Q: The target is NirD, the small subunit of nitrite reductase, from an unclassified Neptuniibacter.

Target sequence: MTTIDSNAEWIDLCSKNDLIPHSGVAAMHEGQQIALFYIPEYENEIFAVGNNDPFSGSNVLSRGLIGDLQGEPMVASPLYKQHFSLSSGACIEEPDVSVPVWPARFVDDQVQIML

Starting antibody Fv, numbered sequentially along each chain: VH: QVQLVQSGAEVKKPGSSVKVSCKASGGIFSDSIYSWVRQAPGQGLEWMGWISPALDLTNYAQKFQGRVIITADESSNTAYMELNSLKSEDTAVYYCAKEENNFTFDPDDSGSGALDIWGQGTMVTVSS VL: DIVLTQTPLSLPVSLGDQASISCRSSQSFKFKFFGKNLHWYLQKPGQSPKLLIYKVSNRASGVPDRFSGSGSGTDFTLKISRVEAEDLGVYFCSQLGEGYRTTFGAGTKLELK

Predicted starting complex, target first:
Amino acid sequence: MTTIDSNAEWIDLCSKNDLIPHSGVAAMHEGQQIALFYIPEYENEIFAVGNNDPFSGSNVLSRGLIGDLQGEPMVASPLYKQHFSLSSGACIEEPDVSVPVWPARFVDDQVQIML
Amino acid sequence: QVQLVQSGAEVKKPGSSVKVSCKASGGIFSDSIYSWVRQAPGQGLEWMGWISPALDLTNYAQKFQGRVIITADESSNTAYMELNSLKSEDTAVYYCAKEENNFTFDPDDSGSGALDIWGQGTMVTVSS
Amino acid sequence: DIVLTQTPLSLPVSLGDQASISCRSSQSFKFKFFGKNLHWYLQKPGQSPKLLIYKVSNRASGVPDRFSGSGSGTDFTLKISRVEAEDLGVYFCSQLGEGYRTTFGAGTKLELK
Repeated sequence: MTTIDSNAEWIDLCSKNDLIPHSGVAAMHEGQQIALFYIPEYENEIFAVGNNDPFSGSNVLSRGLIGDLQGEPMVASPLYKQHFSLSSGACIEEPDVSVPVWPARFVDDQVQIML
Repeated sequence: QVQLVQSGAEVKKPGSSVKVSCKASGGIFSDSIYSWVRQAPGQGLEWMGWISPALDLTNYAQKFQGRVIITADESSNTAYMELNSLKSEDTAVYYCAKEENNFTFDPDDSGSGALDIWGQGTMVTVSS
Repeated sequence: DIVLTQTPLSLPVSLGDQASISCRSSQSFKFKFFGKNLHWYLQKPGQSPKLLIYKVSNRASGVPDRFSGSGSGTDFTLKISRVEAEDLGVYFCSQLGEGYRTTFGAGTKLELK
């Protein structure tokens, strides 16, 4: 059983106006580079994952191809197309590899994530 | 039909630099990754690095790290390779080559590093 | 990082012979999908290399079906079922490895006896 940090808080990361539907943007928070994806068709609408492609070490996932595999929102890295779940961070091509994910939401006109 | 046309042969002195150009035509420049590969006389192929113009991102072979600079100019559809501090063992034919970087979302359509189009090569001779 | 070892380095043949060229990777990949990124090129005298086979076994456009690729893990093979004069030259394998860096084998010269 994993202990959950009870002090986790929602932080304001950027404006909703910084996002483009069906596209990713990169954001920075305290040295952490975060890829944000705005996909209005999903109930949650917004997803936050690490921007680092773990196969190359490059911060490029925000520039990836967005899609859906059987209801699972996904991003494919723009370099060599490894696929990561925007919900779980899991990689299809290498199931033991994942990227970080954070809960994300809109509050008023702000994008918030829980770090 | 994409074509890669390289700049002409060069003769250089040790200690100098060379910059070779590779102009792409017949496609969308940013849809590809461009690699530089050299071949010394009578020798095999040696990969030097690549550039993704779309991502403005480069990757270099460890042997050339610190000596090679690969750039791209999207306005002229041209990739460049600059090699500094030339030595006689840098005498080689320098090729540019490309691979596709515009794949669909389909998990079965992943990148591979396959260099499907090659330039004609540029002979660089380093001698005193 | 990886070393690709090709054998033989020289392969003398008569026209019509079957030819087989081996490429072996020095290490298993941490990530299994890199194992499929093994490619073959032919360089004829005075020409640039041309892609023959990509992702182990897929023929590039315009490549005759007498060329076939196979292999898995660290061991890969290019076969030519019936060598023709236009097949003579130097064959290179390459692999996209970790860090998305490419390595070439040293080459195999296919030449007439």

A: All structures and effects on binding here are a model's predictions, presumably reasonable but not measured.

Q: How is recognition affected by tryptophan in place of H:Phe103 and glutamate in place of H:Phe105, both in CDR-H3?

A: It is predicted to suffer, so the starting design remains the baseline. H:Phe105 lies against the target's Leu65, Ile66, Gly67, Leu69, Met74, Ala76 and His83 (target residues carry no prefix). Glutamate only grazes this largely nonpolar patch, which probably suits a charge poorly. The tryptophan trades Lys81 for Leu65 and Ala76.

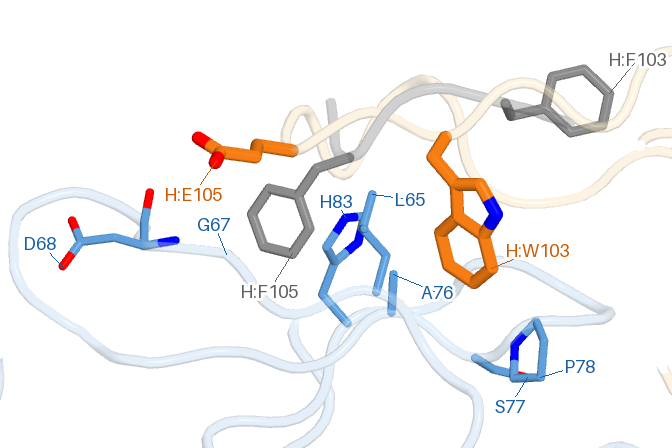
Glutamate at H:105 and tryptophan at H:103 near Leu65, Ala76 and His83, with old side chains gray, new ones orange and target residues blue. In every panel, a dashed line is a polar contact in that particular model; the text counts only contacts that most of the models share.

Q: Does affinity go up or down with leucine in place of H:Asp109, valine in place of L:Phe31 and histidine in place of L:Phe33?

A: Sharply down, the model predicts. In the baseline, these CDR-L1 phenylalanines cover Phe55, Gln82, Glu94 and Val97 between them, while the aspartate brushes Lys81. The variant has no reliable pose, so contacts cannot explain the drop.

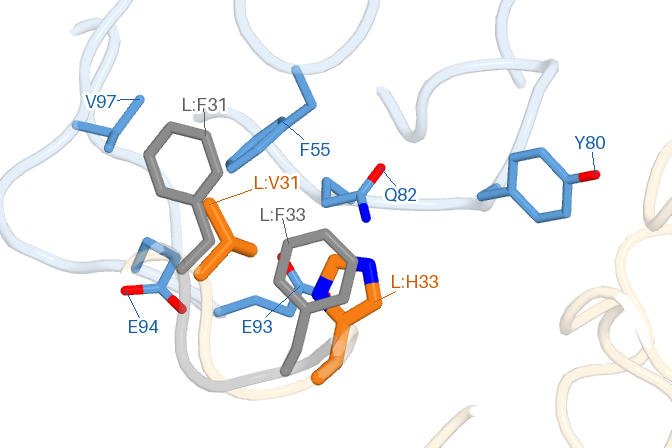
Valine at L:31 and histidine at L:33, overlaid on the baseline pose near Phe55, Gln82 and Glu94.

Q: Is affinity gained or lost with phenylalanine in place of H:Asp106 and tyrosine in place of L:Phe33?

A: Probably neither; predicted affinity holds and the baseline stays. The phenylalanine reaches Leu69, and the tyrosine adds a hydrogen bond to the backbone of Tyr80. However, H:Glu99 loses its bond to Tyr80, so gains and losses may cancel.

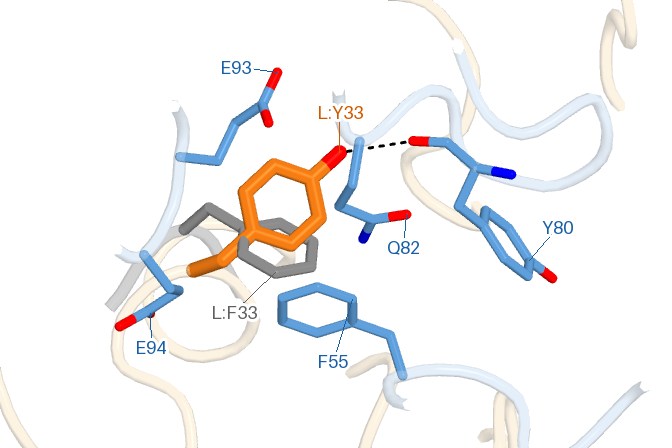
Tyrosine at L:33 beside Tyr80, Gln82 and Glu94.

Q: Would phenylalanine in place of H:Gly111 and threonine in place of H:Ser112 make a stronger or weaker candidate?

A: Weaker, by prediction. The glycine bonds backbone to backbone with Tyr80. Phenylalanine bonds to Leu79 instead and rests against both, while the threonine loses serine's faint touch on Tyr80. H:Ile33's contact and H:Glu99's bond with Tyr80 also go, suggesting that bulk disturbs this spot.

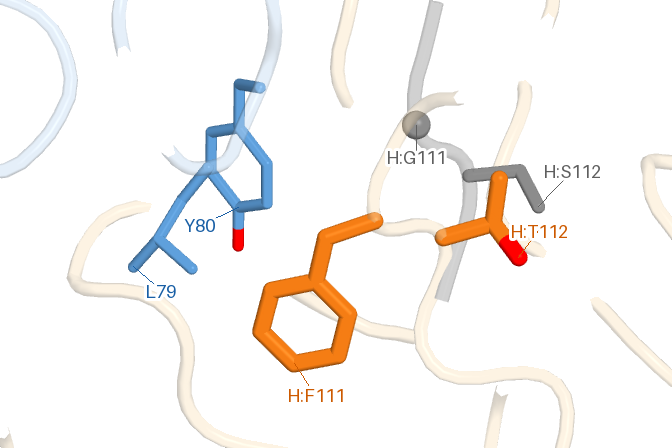
Phenylalanine at H:111 and threonine at H:112 near Leu79 and Tyr80.

Q: What happens to recognition with aspartate in place of H:Glu99, leucine in place of H:Phe105 and tryptophan in place of H:Gly111?

A: It suffers badly in the prediction. No dependable pose emerges. Shortening one partner of Tyr80, enlarging another and removing the ring from the nonpolar patch could each contribute.

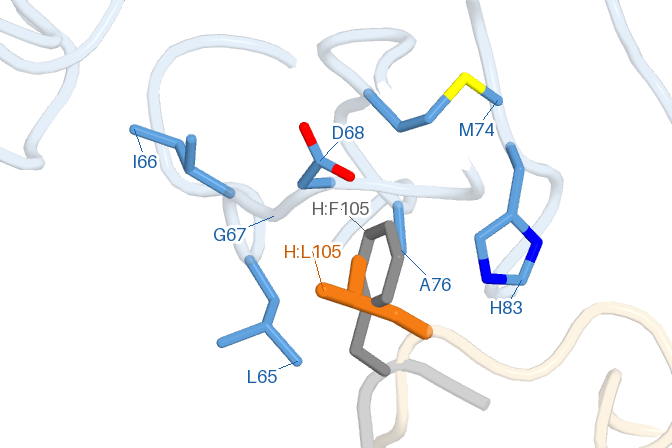
Leucine at H:105 with Leu65, Met74, Ala76 and His83.

Q: Which way does affinity move with arginine in place of H:Glu99 and leucine in place of L:Phe31?

A: Far down, as modelled. Again the pose is uncertain. Arginine reverses the charge of a hydrogen-bond partner of Tyr80, and leucine removes the ring lying on Phe55, Glu94 and Val97. Either might be costly.

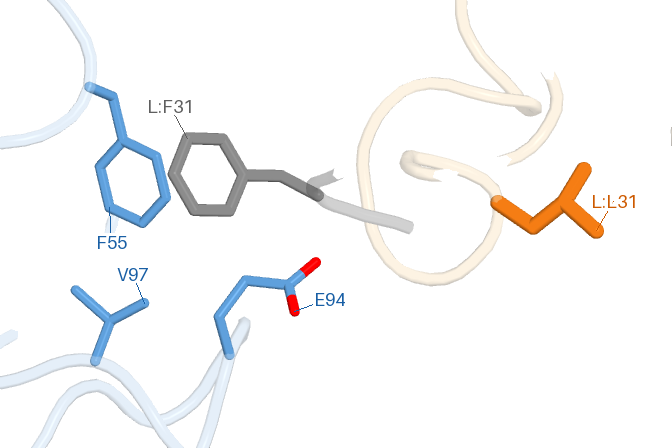
Leucine at L:31, overlaid on the baseline pose beside Phe55, Glu94 and Val97.

Q: Assess phenylalanine in place of H:Ser110 with histidine in place of L:Phe33.

A: It is expected to gain affinity and becomes the baseline. Where serine only skimmed Tyr80 and Lys81, phenylalanine lies against Lys81 and Glu93. Histidine keeps the backbone bond to Glu94 and adds hydrogen bonds to Gln82 and Glu94, so a polar ring seems to suit these polar neighbours. It also appeared in the second step, whose drop may therefore stem from the accompanying replacements.

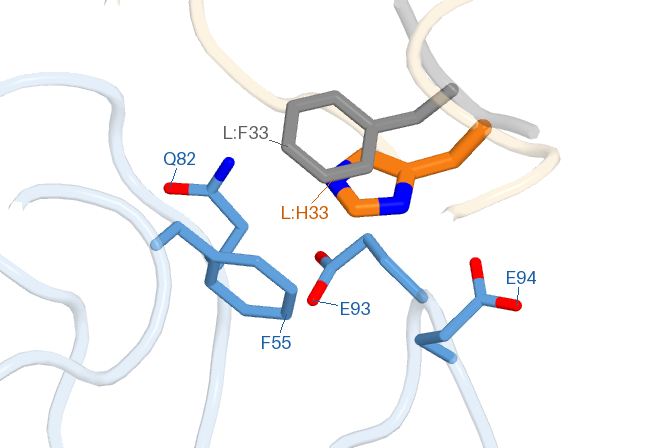
Histidine at L:33 among Phe55, Gln82, Glu93 and Glu94.

Q: Is the candidate stronger or weaker with tyrosine in place of L:Phe31 and glycine in place of L:Tyr100?

A: Weaker, the model suggests. L:Tyr100, in CDR-L3, covers Phe55, Ser56 and Tyr80 and bonds to Gln82. Glycine offers only a backbone bond to Tyr80, and H:Ile33 and H:Glu99 also let go of that residue. Lost packing is a plausible cause. The new L:Tyr31 keeps Phe55 and Val97 but loses Glu94.

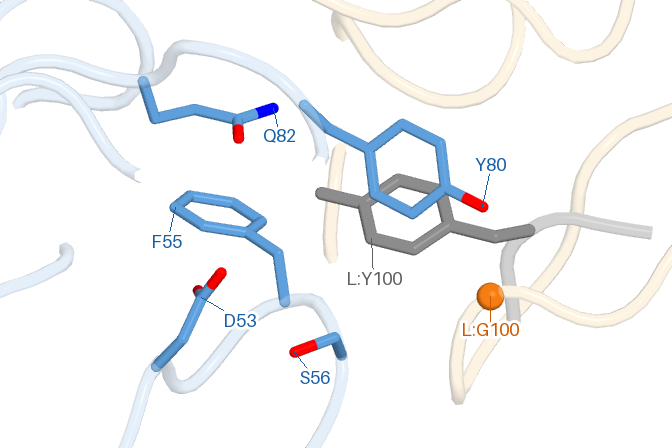
Glycine at L:100 near Phe55, Ser56, Tyr80 and Gln82.

Q: How does recognition respond to glutamate in place of H:Phe103 and glycine in place of L:His33?

A: It is predicted to fall steeply. Glutamate gives up the packing on Lys81 and just brushes Leu65. Glycine retains the backbone bond to Glu94 but none of histidine's side-chain contacts. New hydrogen bonds elsewhere apparently cannot make up for removing these rings.

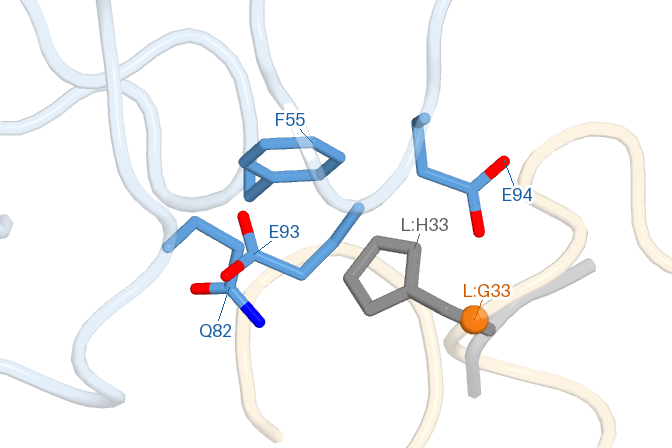
Glycine at L:33 near Phe55, Gln82, Glu93 and Glu94.

Q: Do valine in place of H:Trp50 and methionine in place of H:Gly111 push affinity up or down?

A: Well down, in the model. The CDR-H2 tryptophan rests on Tyr80, whereas valine makes no lasting contact. Methionine forfeits glycine's backbone bond, and H:Ile33 and H:Glu99 lose Tyr80 too. The cradle around that tyrosine seems to come apart.

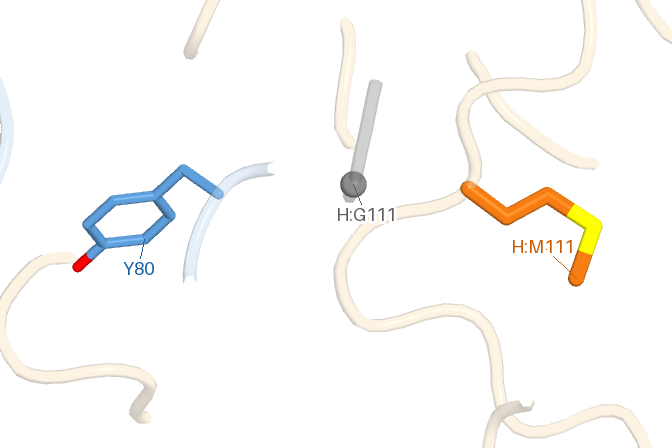
Methionine at H:111 near Tyr80.

Q: Is a gain or loss likely with tryptophan in place of H:Phe105, isoleucine in place of H:Phe110 and tyrosine in place of L:Phe31?

A: A gain is predicted, and this becomes the baseline. Tryptophan keeps the current phenylalanine's contacts and adds Leu65, plausibly filling the nonpolar patch better. Isoleucine stays on Glu93 and swaps Lys81 for Gln82, while tyrosine preserves the contacts with Phe55, Glu94 and Val97. No single replacement can be credited.

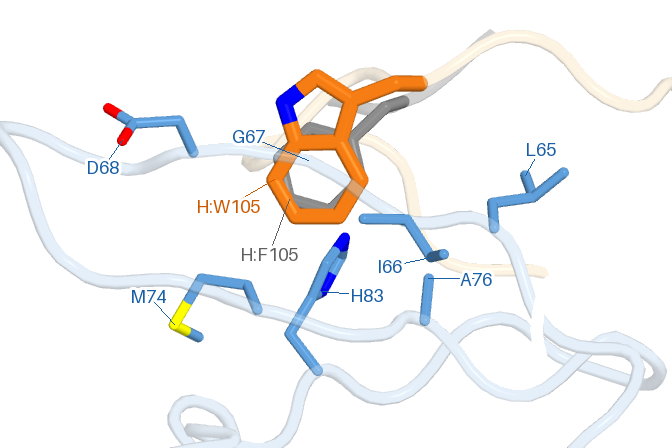
Tryptophan at H:105 against Leu65, Ile66, Gly67, Met74, Ala76 and His83.

Q: Would tyrosine in place of H:Asn102, valine in place of H:Pro107 and leucine in place of L:Tyr100 strengthen or weaken the candidate?

A: Weaken it, by prediction. The new tyrosine loses asparagine's backbone bond to Lys81, and valine touches His83 rather than Leu69. Leucine keeps the packing but cannot bond to Gln82. H:Asp109's salt bridge to Lys81 and H:Asp106's backbone bond to His83 also vanish, so a loosened CDR-H3 may be responsible.

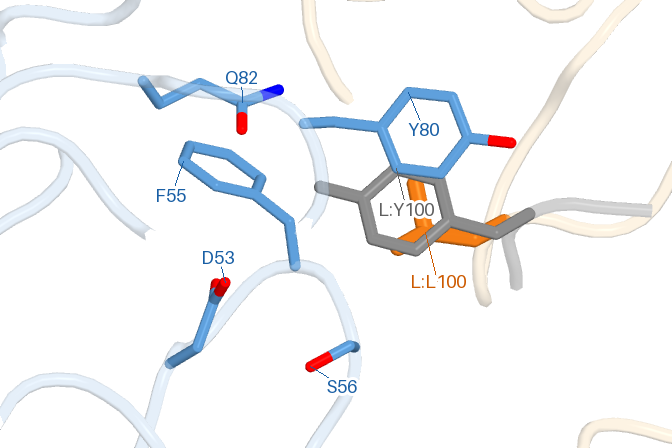
Leucine at L:100 near Phe55, Ser56, Tyr80 and Gln82.

Q: What is the effect on recognition of isoleucine in place of H:Thr104 with leucine in place of L:Tyr100?

A: Predicted recognition improves, giving a new baseline. Isoleucine grazes Leu65, as threonine did, and also Lys81. Leucine holds Ser56 and Tyr80 but gives up Phe55 and the Gln82 bond. H:Asn102 gains another hydrogen bond to Lys81, which may help, though the contacts do not fully explain the gain.

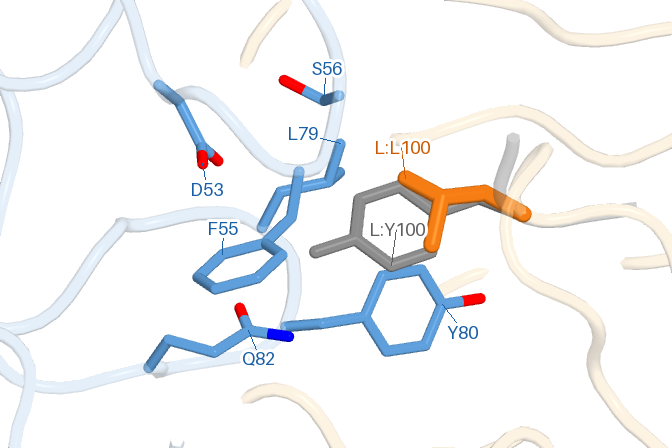
Leucine at L:100 with Ser56, Leu79 and Tyr80.

Q: Does affinity rise or fall with glycine in place of H:Asp56, tyrosine in place of H:Asn102 and valine in place of H:Pro107?

A: Neither, the model suggests, so the baseline stays. Neither residue at H:56 makes steady contact. Tyrosine keeps only the backbone bond to Lys81, and valine sits on Leu69 as proline did. This pair accompanied a decline earlier, so its effect seems to depend on context.

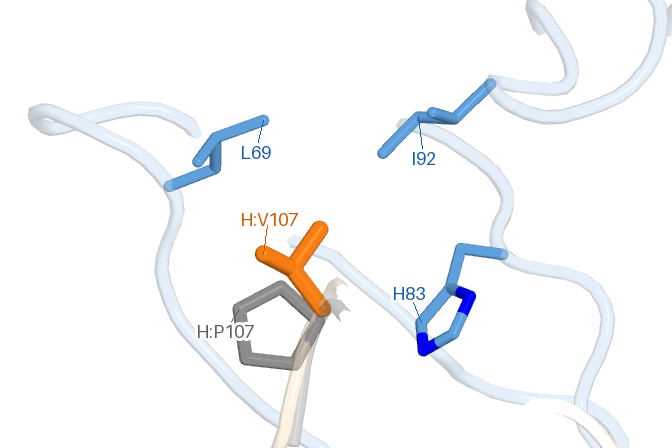
Valine at H:107 near Leu69, His83 and Ile92.

Q: Which design is best overall?

A: The one from the thirteenth step, predicted to bind far better than the start, with a confidently modelled interface. It carries H:Ile104, H:Trp105, H:Ile110, L:Tyr31, L:His33 and L:Leu100.

Final sequence: VH: QVQLVQSGAEVKKPGSSVKVSCKASGGIFSDSIYSWVRQAPGQGLEWMGWISPALDLTNYAQKFQGRVIITADESSNTAYMELNSLKSEDTAVYYCAKEENNFIWDPDDIGSGALDIWGQGTMVTVSS VL: DIVLTQTPLSLPVSLGDQASISCRSSQSFKYKHFGKNLHWYLQKPGQSPKLLIYKVSNRASGVPDRFSGSGSGTDFTLKISRVEAEDLGVYFCSQLGEGLRTTFGAGTKLELK

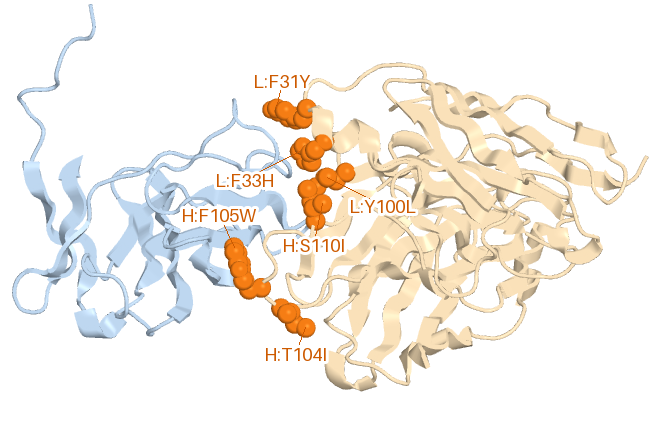
The final complex, with the target pale blue, the binder pale orange and side chains that differ from the start as orange spheres.

Q: What does this target want from a binder?

A: The predictions favor enclosing Tyr80 with H:Ile33, H:Trp50, H:Glu99, L:Leu96 and a tyrosine or leucine at L:100, while H:Gly111 bonds to its backbone. They favor a large aromatic at H:105 for the strand patch around Leu65, Met74 and Ala76, an aromatic at L:31 for Phe55 and Val97, and histidine at L:33 for Gln82 and Glu94. A hydrophobic residue at H:110 suits the surface by Glu93, and Lys81 takes polar partners in H:Asn102 and H:Asp109.

They disfavor bulk at H:111, replacing H:Glu99, glutamate at H:103 or H:105, glycine at L:33 or L:100, and losing the ring at H:50, H:105 or L:31. Every step combined replacements, so each of these preferences is an inference.